# Side-chain replacements in a minibinder for a GNAT family acetyltransferase

The target is a GNAT family acetyltransferase from Eubacteriales.

Target sequence, possibly a single domain: MTERQKNLIEKNLKAFVHNFGSIRIEKEDYGRGFYVFWPAESDSYIQYCYSIEYLDGWLYGCVQGKLRMKFTEKRECELYG

Starting binder: SDAARVARIRELLRLVNAAETPEDKIRYFREMLPLAERVQQSDSEDYRNKGFIYAMFAGQNLEILEAQQ

Here is the predicted structure of the unmutated complex.
Amino acid sequence: MTERQKNLIEKNLKAFVHNFGSIRIEKEDYGRGFYVFWPAESDSYIQYCYSIEYLDGWLYGCVQGKLRMKFTEKRECELYG
Amino acid sequence: SDAARVARIRELLRLVNAAETPEDKIRYFREMLPLAERVQQSDSEDYRNKGFIYAMFAGQNLEILEAQQ
């Protein structure tokens, strides 16, 4: 992964790690895509991202999904509690 | 137990990575999803985070794979 690519994903990667712990990202040998391993020590990937932009969006989406989930749980509690 | 569910989820992920057909991958993700959703209900924040991540992975991959049918 190039320094430009690392800089592009830096914010969303840090947010992901804050929320879910360490992740390992490996560039595929003969393409532009990336294999995502989580937890970082896993020998099995959990996501293939076909581009750095997709990877950045995937990292962002994971964090936003978690935040949306917390909001829904709080709202349901307020409605029924 | 949540530990047992996570252990099975990790095995299912290994099977998904090794699977040669989308039908097998779909079958493994379909087993993974309810396990992960149960782990999301854990009293432990660490297990809840694991459950969320695994449920999201299974759900997103199922959506992609089933759309390709």

All structures and binding outcomes here are computed predictions, and none has been measured.

## Trial 1

What do p.Arg14Glu and p.Tyr54Ile do to the starting binder?

It ranks lower, with no reliable pose, so the start remains the incumbent, or best design so far. Binder Arg14 only grazes target Ser44, whereas Tyr54 rests on target Trp38. Losing that aromatic contact may be the cost.

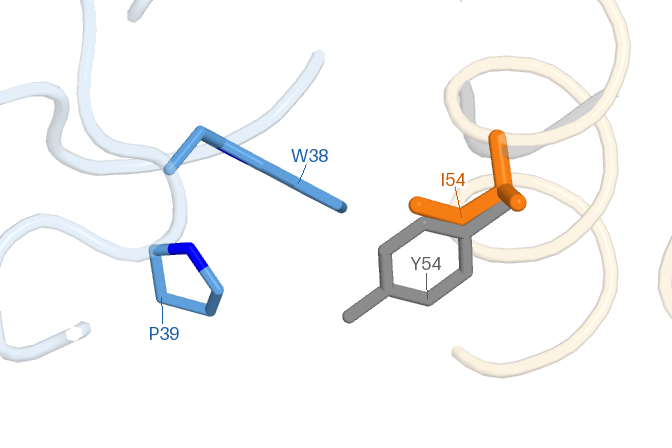
Here p.Tyr54Ile is overlaid on the earlier pose, with the old side chain gray, the new one orange, and target Trp38 and Pro39 blue. These views use one predicted model apiece and draw its polar contacts as dashes; only those that persist from model to model count as bonds in the text.

## Trial 2

How does p.Ile53Pro fare in the binder's third helix?

It ranks about level and is not kept. Proline retains target Phe16's neighbours Phe20 and Trp38, while binder Phe57 takes over Phe16 and reaches target Trp38 and Cys62. This may offset contacts lost by binder Asn49 and Lys50.

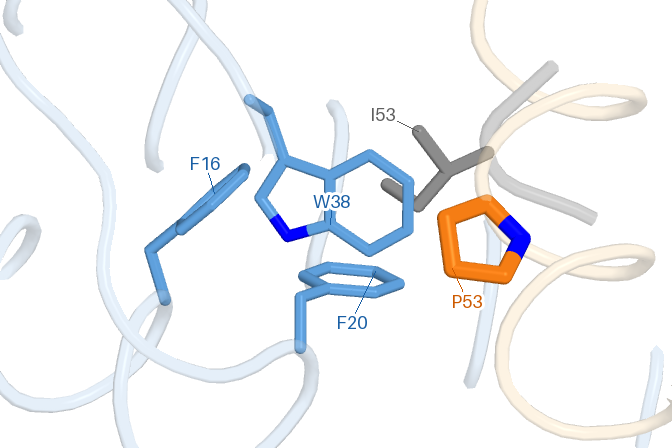
The replacement p.Ile53Pro appears with target Phe16, Phe20 and Trp38.

## Trial 3

What comes of adding a hydroxyl through p.Phe52Tyr?

The ranking hardly moves, and phenylalanine stays. Both rings lie against target Phe20, Gly65, Lys66 and Met69. Tyrosine adds hydrogen bonds to the target backbone at Cys62 and Lys66, perhaps only repaying the cost of taking its hydroxyl out of water.

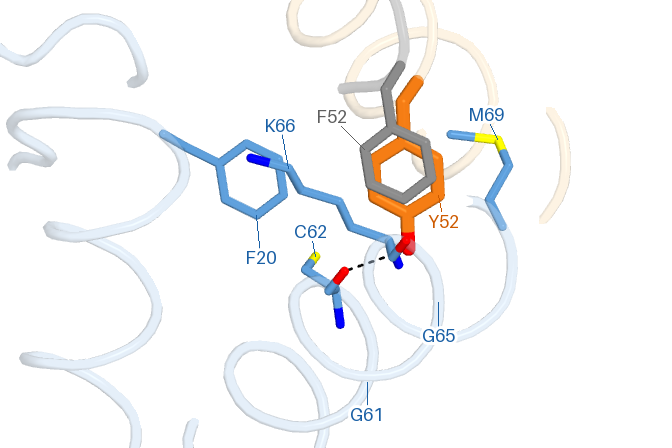
Target Phe20, Cys62, Lys66 and Met69 accompany p.Phe52Tyr.

## Trial 4

What does p.Tyr54Ile do alone?

The design ranks lower and is dropped. It cannot be placed reliably on the target, which suggests that a short, branched side chain is a poor substitute for a flat ring against target Trp38.

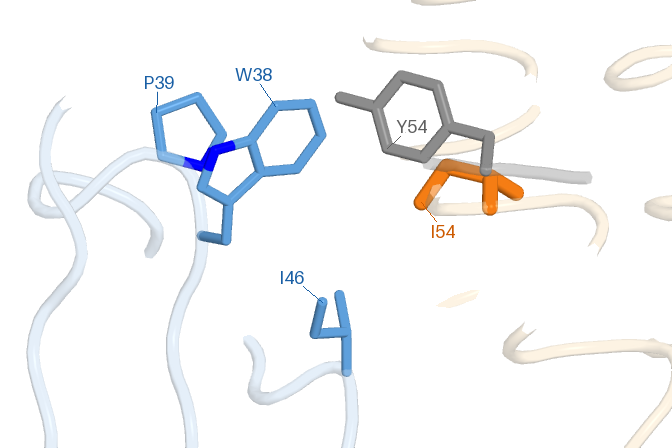
This view shows p.Tyr54Ile with target Trp38, Pro39 and Ile46.

## Trial 5

How do p.Lys50Asp, p.Phe52His and p.Gln60Ala perform together?

They rank lower, without a dependable pose. In the incumbent, Lys50 lies on target Trp38, Phe52 spans the patch from target Phe20 to Met69, and Gln60 skims target Gln47 and Trp58. More polar residues may suit the first two sites poorly, but the effects are not separated.

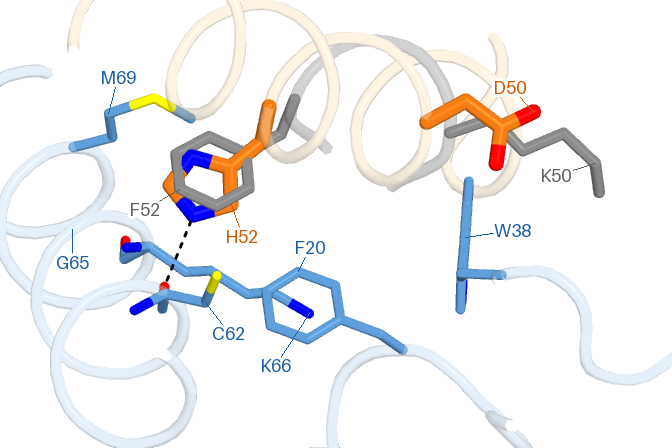
Both p.Phe52His and p.Lys50Asp appear with target Phe20, Trp38 and Met69.

## Trial 6

What follows from p.Phe52Tyr, p.Ile53Asp and p.Asn61Arg?

The ranking is lower and the pose uncertain. Tyr52 is tolerated alone, and binder Asn61 only brushes target Gln47. Suspicion therefore falls on aspartate, which would put a charge where isoleucine meets the target's aromatic Phe16, Phe20 and Trp38.

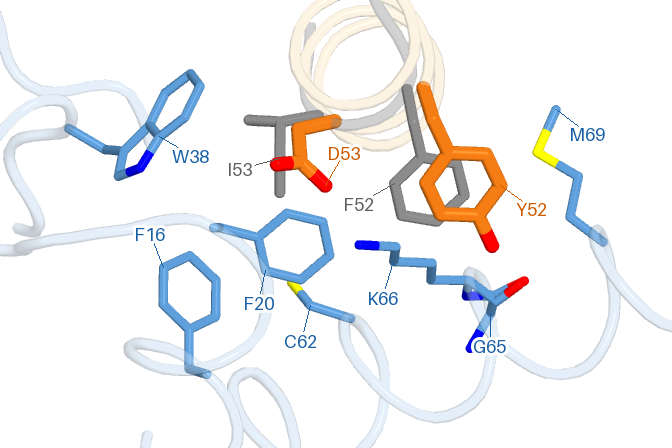
Overlaid on the earlier pose, p.Ile53Asp and p.Phe52Tyr appear with target Phe16, Phe20 and Trp38.

## Trial 7

Where do p.Arg10Gln, p.Arg14Glu and p.Lys50Tyr leave the design?

It ranks far higher and becomes the incumbent. Neither Gln10 nor Glu14, on the binder's first helix, touches the target consistently. Tyr50 offers target Trp38 a ring in place of a flexible chain, a plausible but unisolated contribution. Binder Tyr54 gains a hydrogen bond to the Trp38 backbone and contact with target Ile46, while binder Asn17 lets go of target Tyr45.

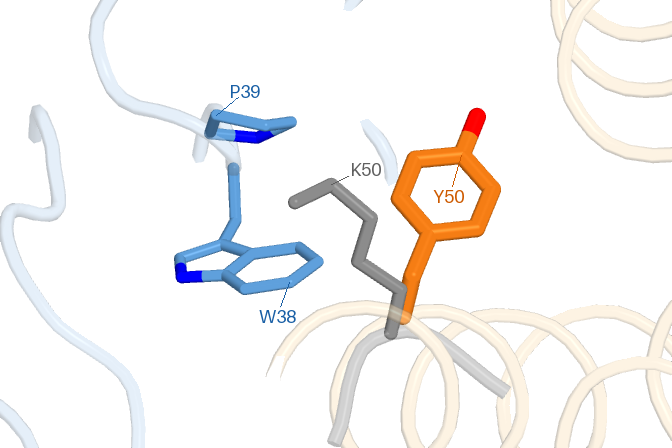
Target Trp38 and Pro39 are drawn with p.Lys50Tyr.

## Trial 8

What is the effect of p.Arg5Ala with p.Ile53Leu?

The pair ranks lower. Binder position 5 has no lasting target contact either way, and leucine meets the same target residues as isoleucine: Phe16, Phe20, Trp38 and Cys62. Binder Leu13 loses target Ile46, but the contacts offer no clear explanation.

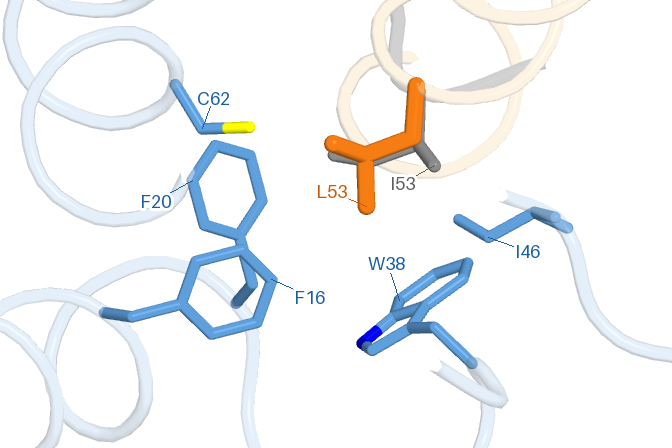
The replacement p.Ile53Leu is shown with target Phe16, Phe20, Trp38 and Cys62.

## Trial 9

How does the binder respond to p.Gln10Leu and p.Gln40Leu?

It ranks far higher, and both are carried forward. On the second helix, Leu40 settles against target Met69, which glutamine scarcely reaches. That hydrophobic match may help, though Leu10 could contribute without a steady target contact. Binder Asn17 and Asn49 also gain contact with target Ser44 and Trp38, respectively, and binder Glu14 nears the like-charged target Asp43.

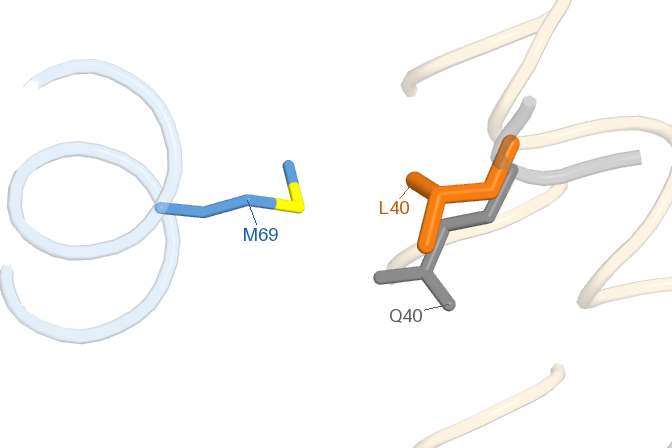
Target Met69 is pictured with p.Gln40Leu.

## Trial 10

What happens with p.Asn17Glu on the first helix?

The design ranks far lower, and no trustworthy pose emerges. The incumbent's small, neutral Asn17 sits against target Ser44. Glutamate may be too long there, or be repelled by target Asp43.

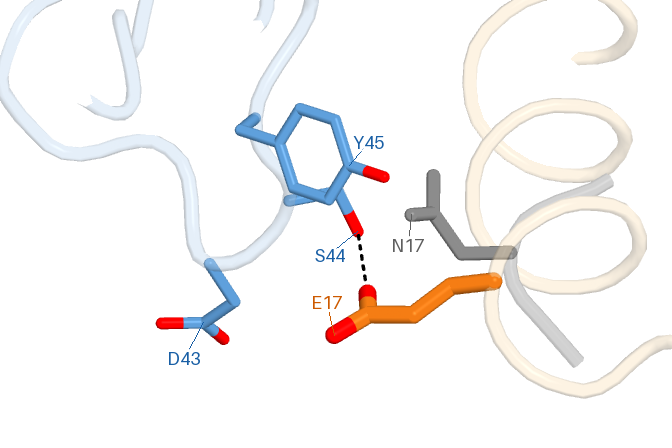
This view shows p.Asn17Glu with target Asp43, Ser44 and Tyr45.

## Trial 11

How do p.Leu40Phe and p.Glu45Asp compare with the incumbent?

They rank lower. Phenylalanine keeps the contact with target Met69. Binder Glu45, however, forms salt bridges with target Lys66 and Lys70, whereas aspartate, one carbon shorter, only grazes Lys66. Lost reach is the likelier cause.

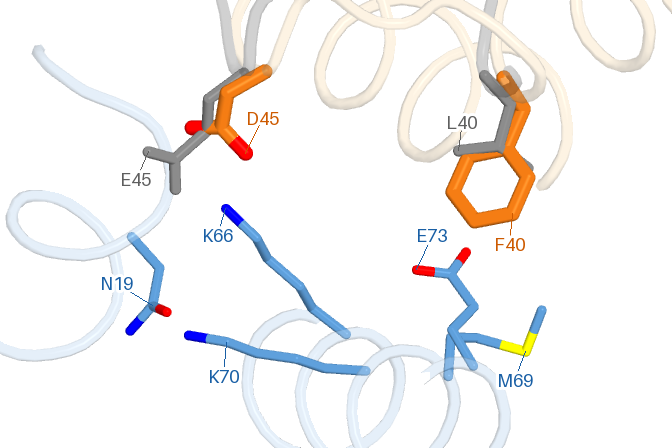
Target Lys66, Met69 and Lys70 accompany p.Glu45Asp and p.Leu40Phe.

## Trial 12

What results from p.Asn17Arg plus p.Met56Leu?

This variant ranks far lower. Arginine trades target Ser44 for Tyr45, hydrogen bonding to its backbone. Binder Met56 fits against target Trp58 and Cys62, while branched leucine merely brushes Cys62. Either replacement could be responsible.

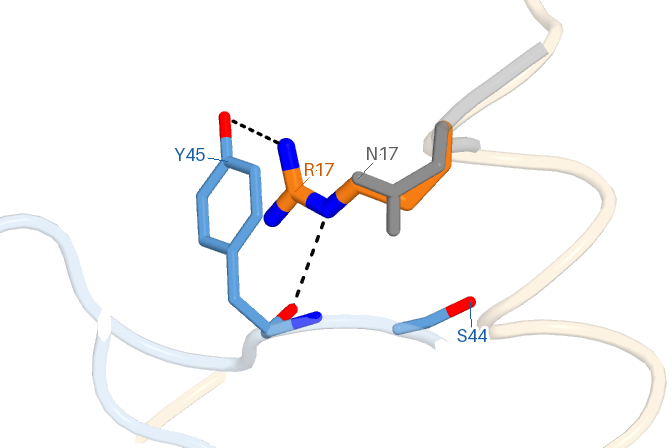
The replacement p.Asn17Arg appears with target Ser44 and Tyr45.

## Trial 13

What does p.Leu13Arg change?

The design ranks higher and takes over as incumbent. Arginine preserves leucine's contacts with target Ser44 and Ile46, and adds packing and a hydrogen bond at Ser42. Its long stem and polar tip seem to suit this meeting of a hydrophobic strand residue and a polar loop.

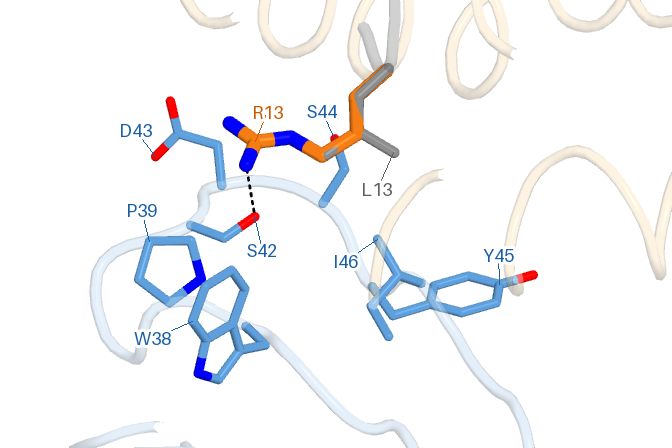
Target Ser42, Ser44 and Ile46 are drawn with p.Leu13Arg.

## Trial 14

How does the charge reversal p.Glu14Lys turn out?

It ranks lower. Although close to target Asp43, the incumbent's Glu14 hydrogen bonds to target Ser44. Lysine loses that bond and hardly reaches Asp43, while binder Arg13 leaves Ser44 and forms a salt bridge with Asp43. The Ser44 contacts may matter more than matching charges.

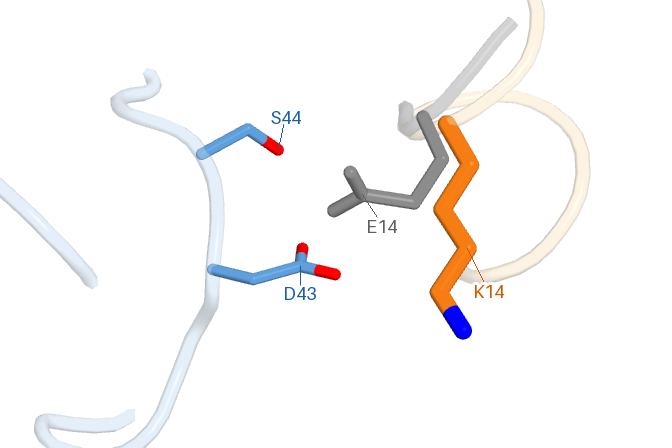
This view shows p.Glu14Lys with target Asp43 and Ser44.

## Trial 15

Where does a design with p.Tyr50Ile and p.Phe57Tyr land?

It ranks far lower. Isoleucine keeps target Trp38 but loses Pro39, while either ring at binder position 57 meets target Ile46. Binder Arg13 also loses its packing against target Ser42, and binder Glu45 its bridge to target Lys70. The missing ring at 50 may matter, as may the added hydroxyl at 57.

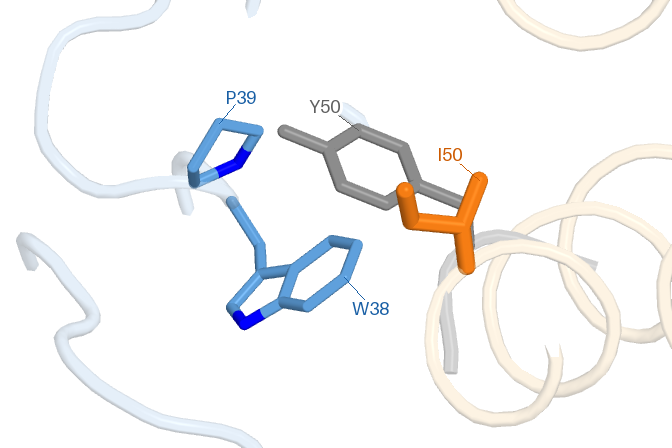
Target Trp38 and Pro39 accompany p.Tyr50Ile.

## Trial 16

What about p.Glu14Phe with p.Phe57Val?

Together they rank lower. Phe14 has no stable target contact, forfeiting the bond to target Ser44, while the smaller Val57 still reaches target Ile46. Binder Asn17 shifts from Ser44 to target Tyr45, and binder Glu45 loses its bridge to target Lys66, so the cost may be spread out.

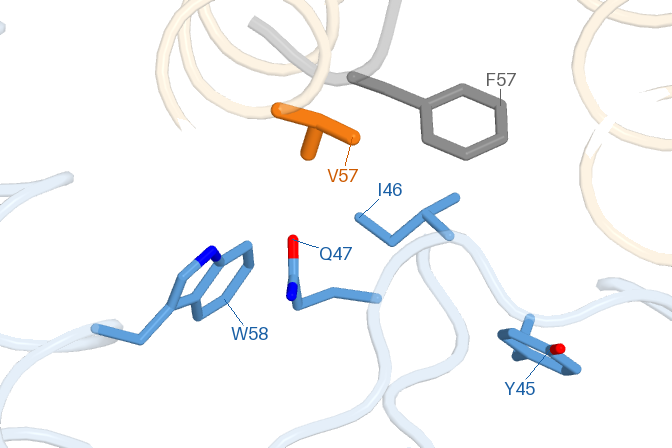
The replacement p.Phe57Val is shown with target Ile46 and Trp58.

## Trial 17

How do p.Asn49Leu and p.Ile53Phe fare?

They rank far lower, with no convincing pose. Binder Asn49 hydrogen bonds to target Lys66 and the target backbone at Asn19, which leucine's side chain cannot do. Phenylalanine may also crowd target Phe16, Phe20 and Trp38.

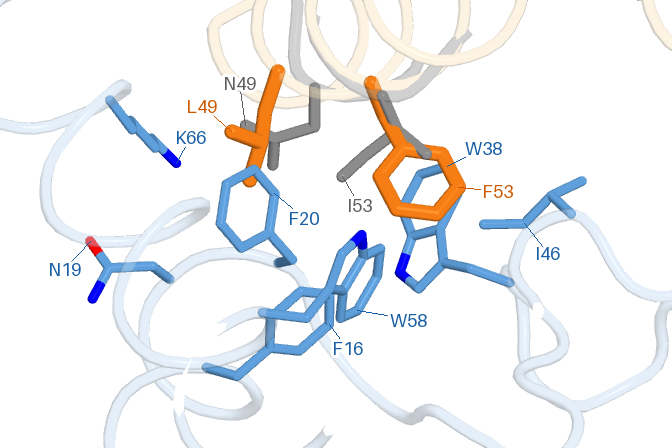
Overlaid on the earlier pose, p.Ile53Phe and p.Asn49Leu appear with target Phe16, Asn19, Phe20, Trp38 and Lys66.

## What does this target want from a binder?

The best design, from trial 13, ranks far higher than the start and has a confidently predicted interface. It carries p.Arg10Leu, p.Leu13Arg, p.Arg14Glu, p.Gln40Leu and p.Lys50Tyr.

Final binder: SDAARVARILELRELVNAAETPEDKIRYFREMLPLAERVLQSDSEDYRNYGFIYAMFAGQNLEILEAQQ

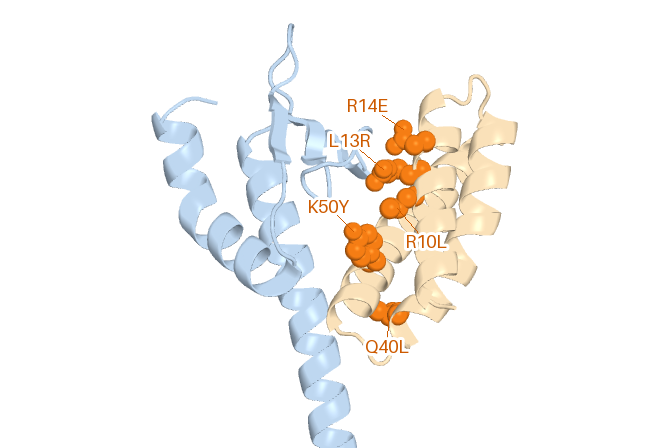
The whole final complex shows the target in pale blue, the binder in pale orange and side chains changed from the start as orange spheres.

The predictions favor an aromatic and hydrophobic face on the binder's third helix. Tyr50 and Tyr54 lie on target Trp38, Ile53 meets target Phe16 and Phe20, and phenylalanine or tyrosine at 52 covers target Gly65 and Met69. Binder Met56 on target Trp58, Phe57 on target Ile46 and second-helix Leu40 on target Met69 extend this core.

Around it, they favor polar side chains of suitable reach: Glu45 for target Lys66 and Lys70, Asn49 for target Asn19 and Lys66, and Arg13, Glu14 and Asn17 for the target's Ser42 to Ser44 loop.

They disfavor isoleucine at binder position 54, glutamate at 17 and lysine at 14. Less certainly, since these replacements come in combination, they argue against shortening Glu45, removing the ring at 50, or putting charge or extra bulk at 53.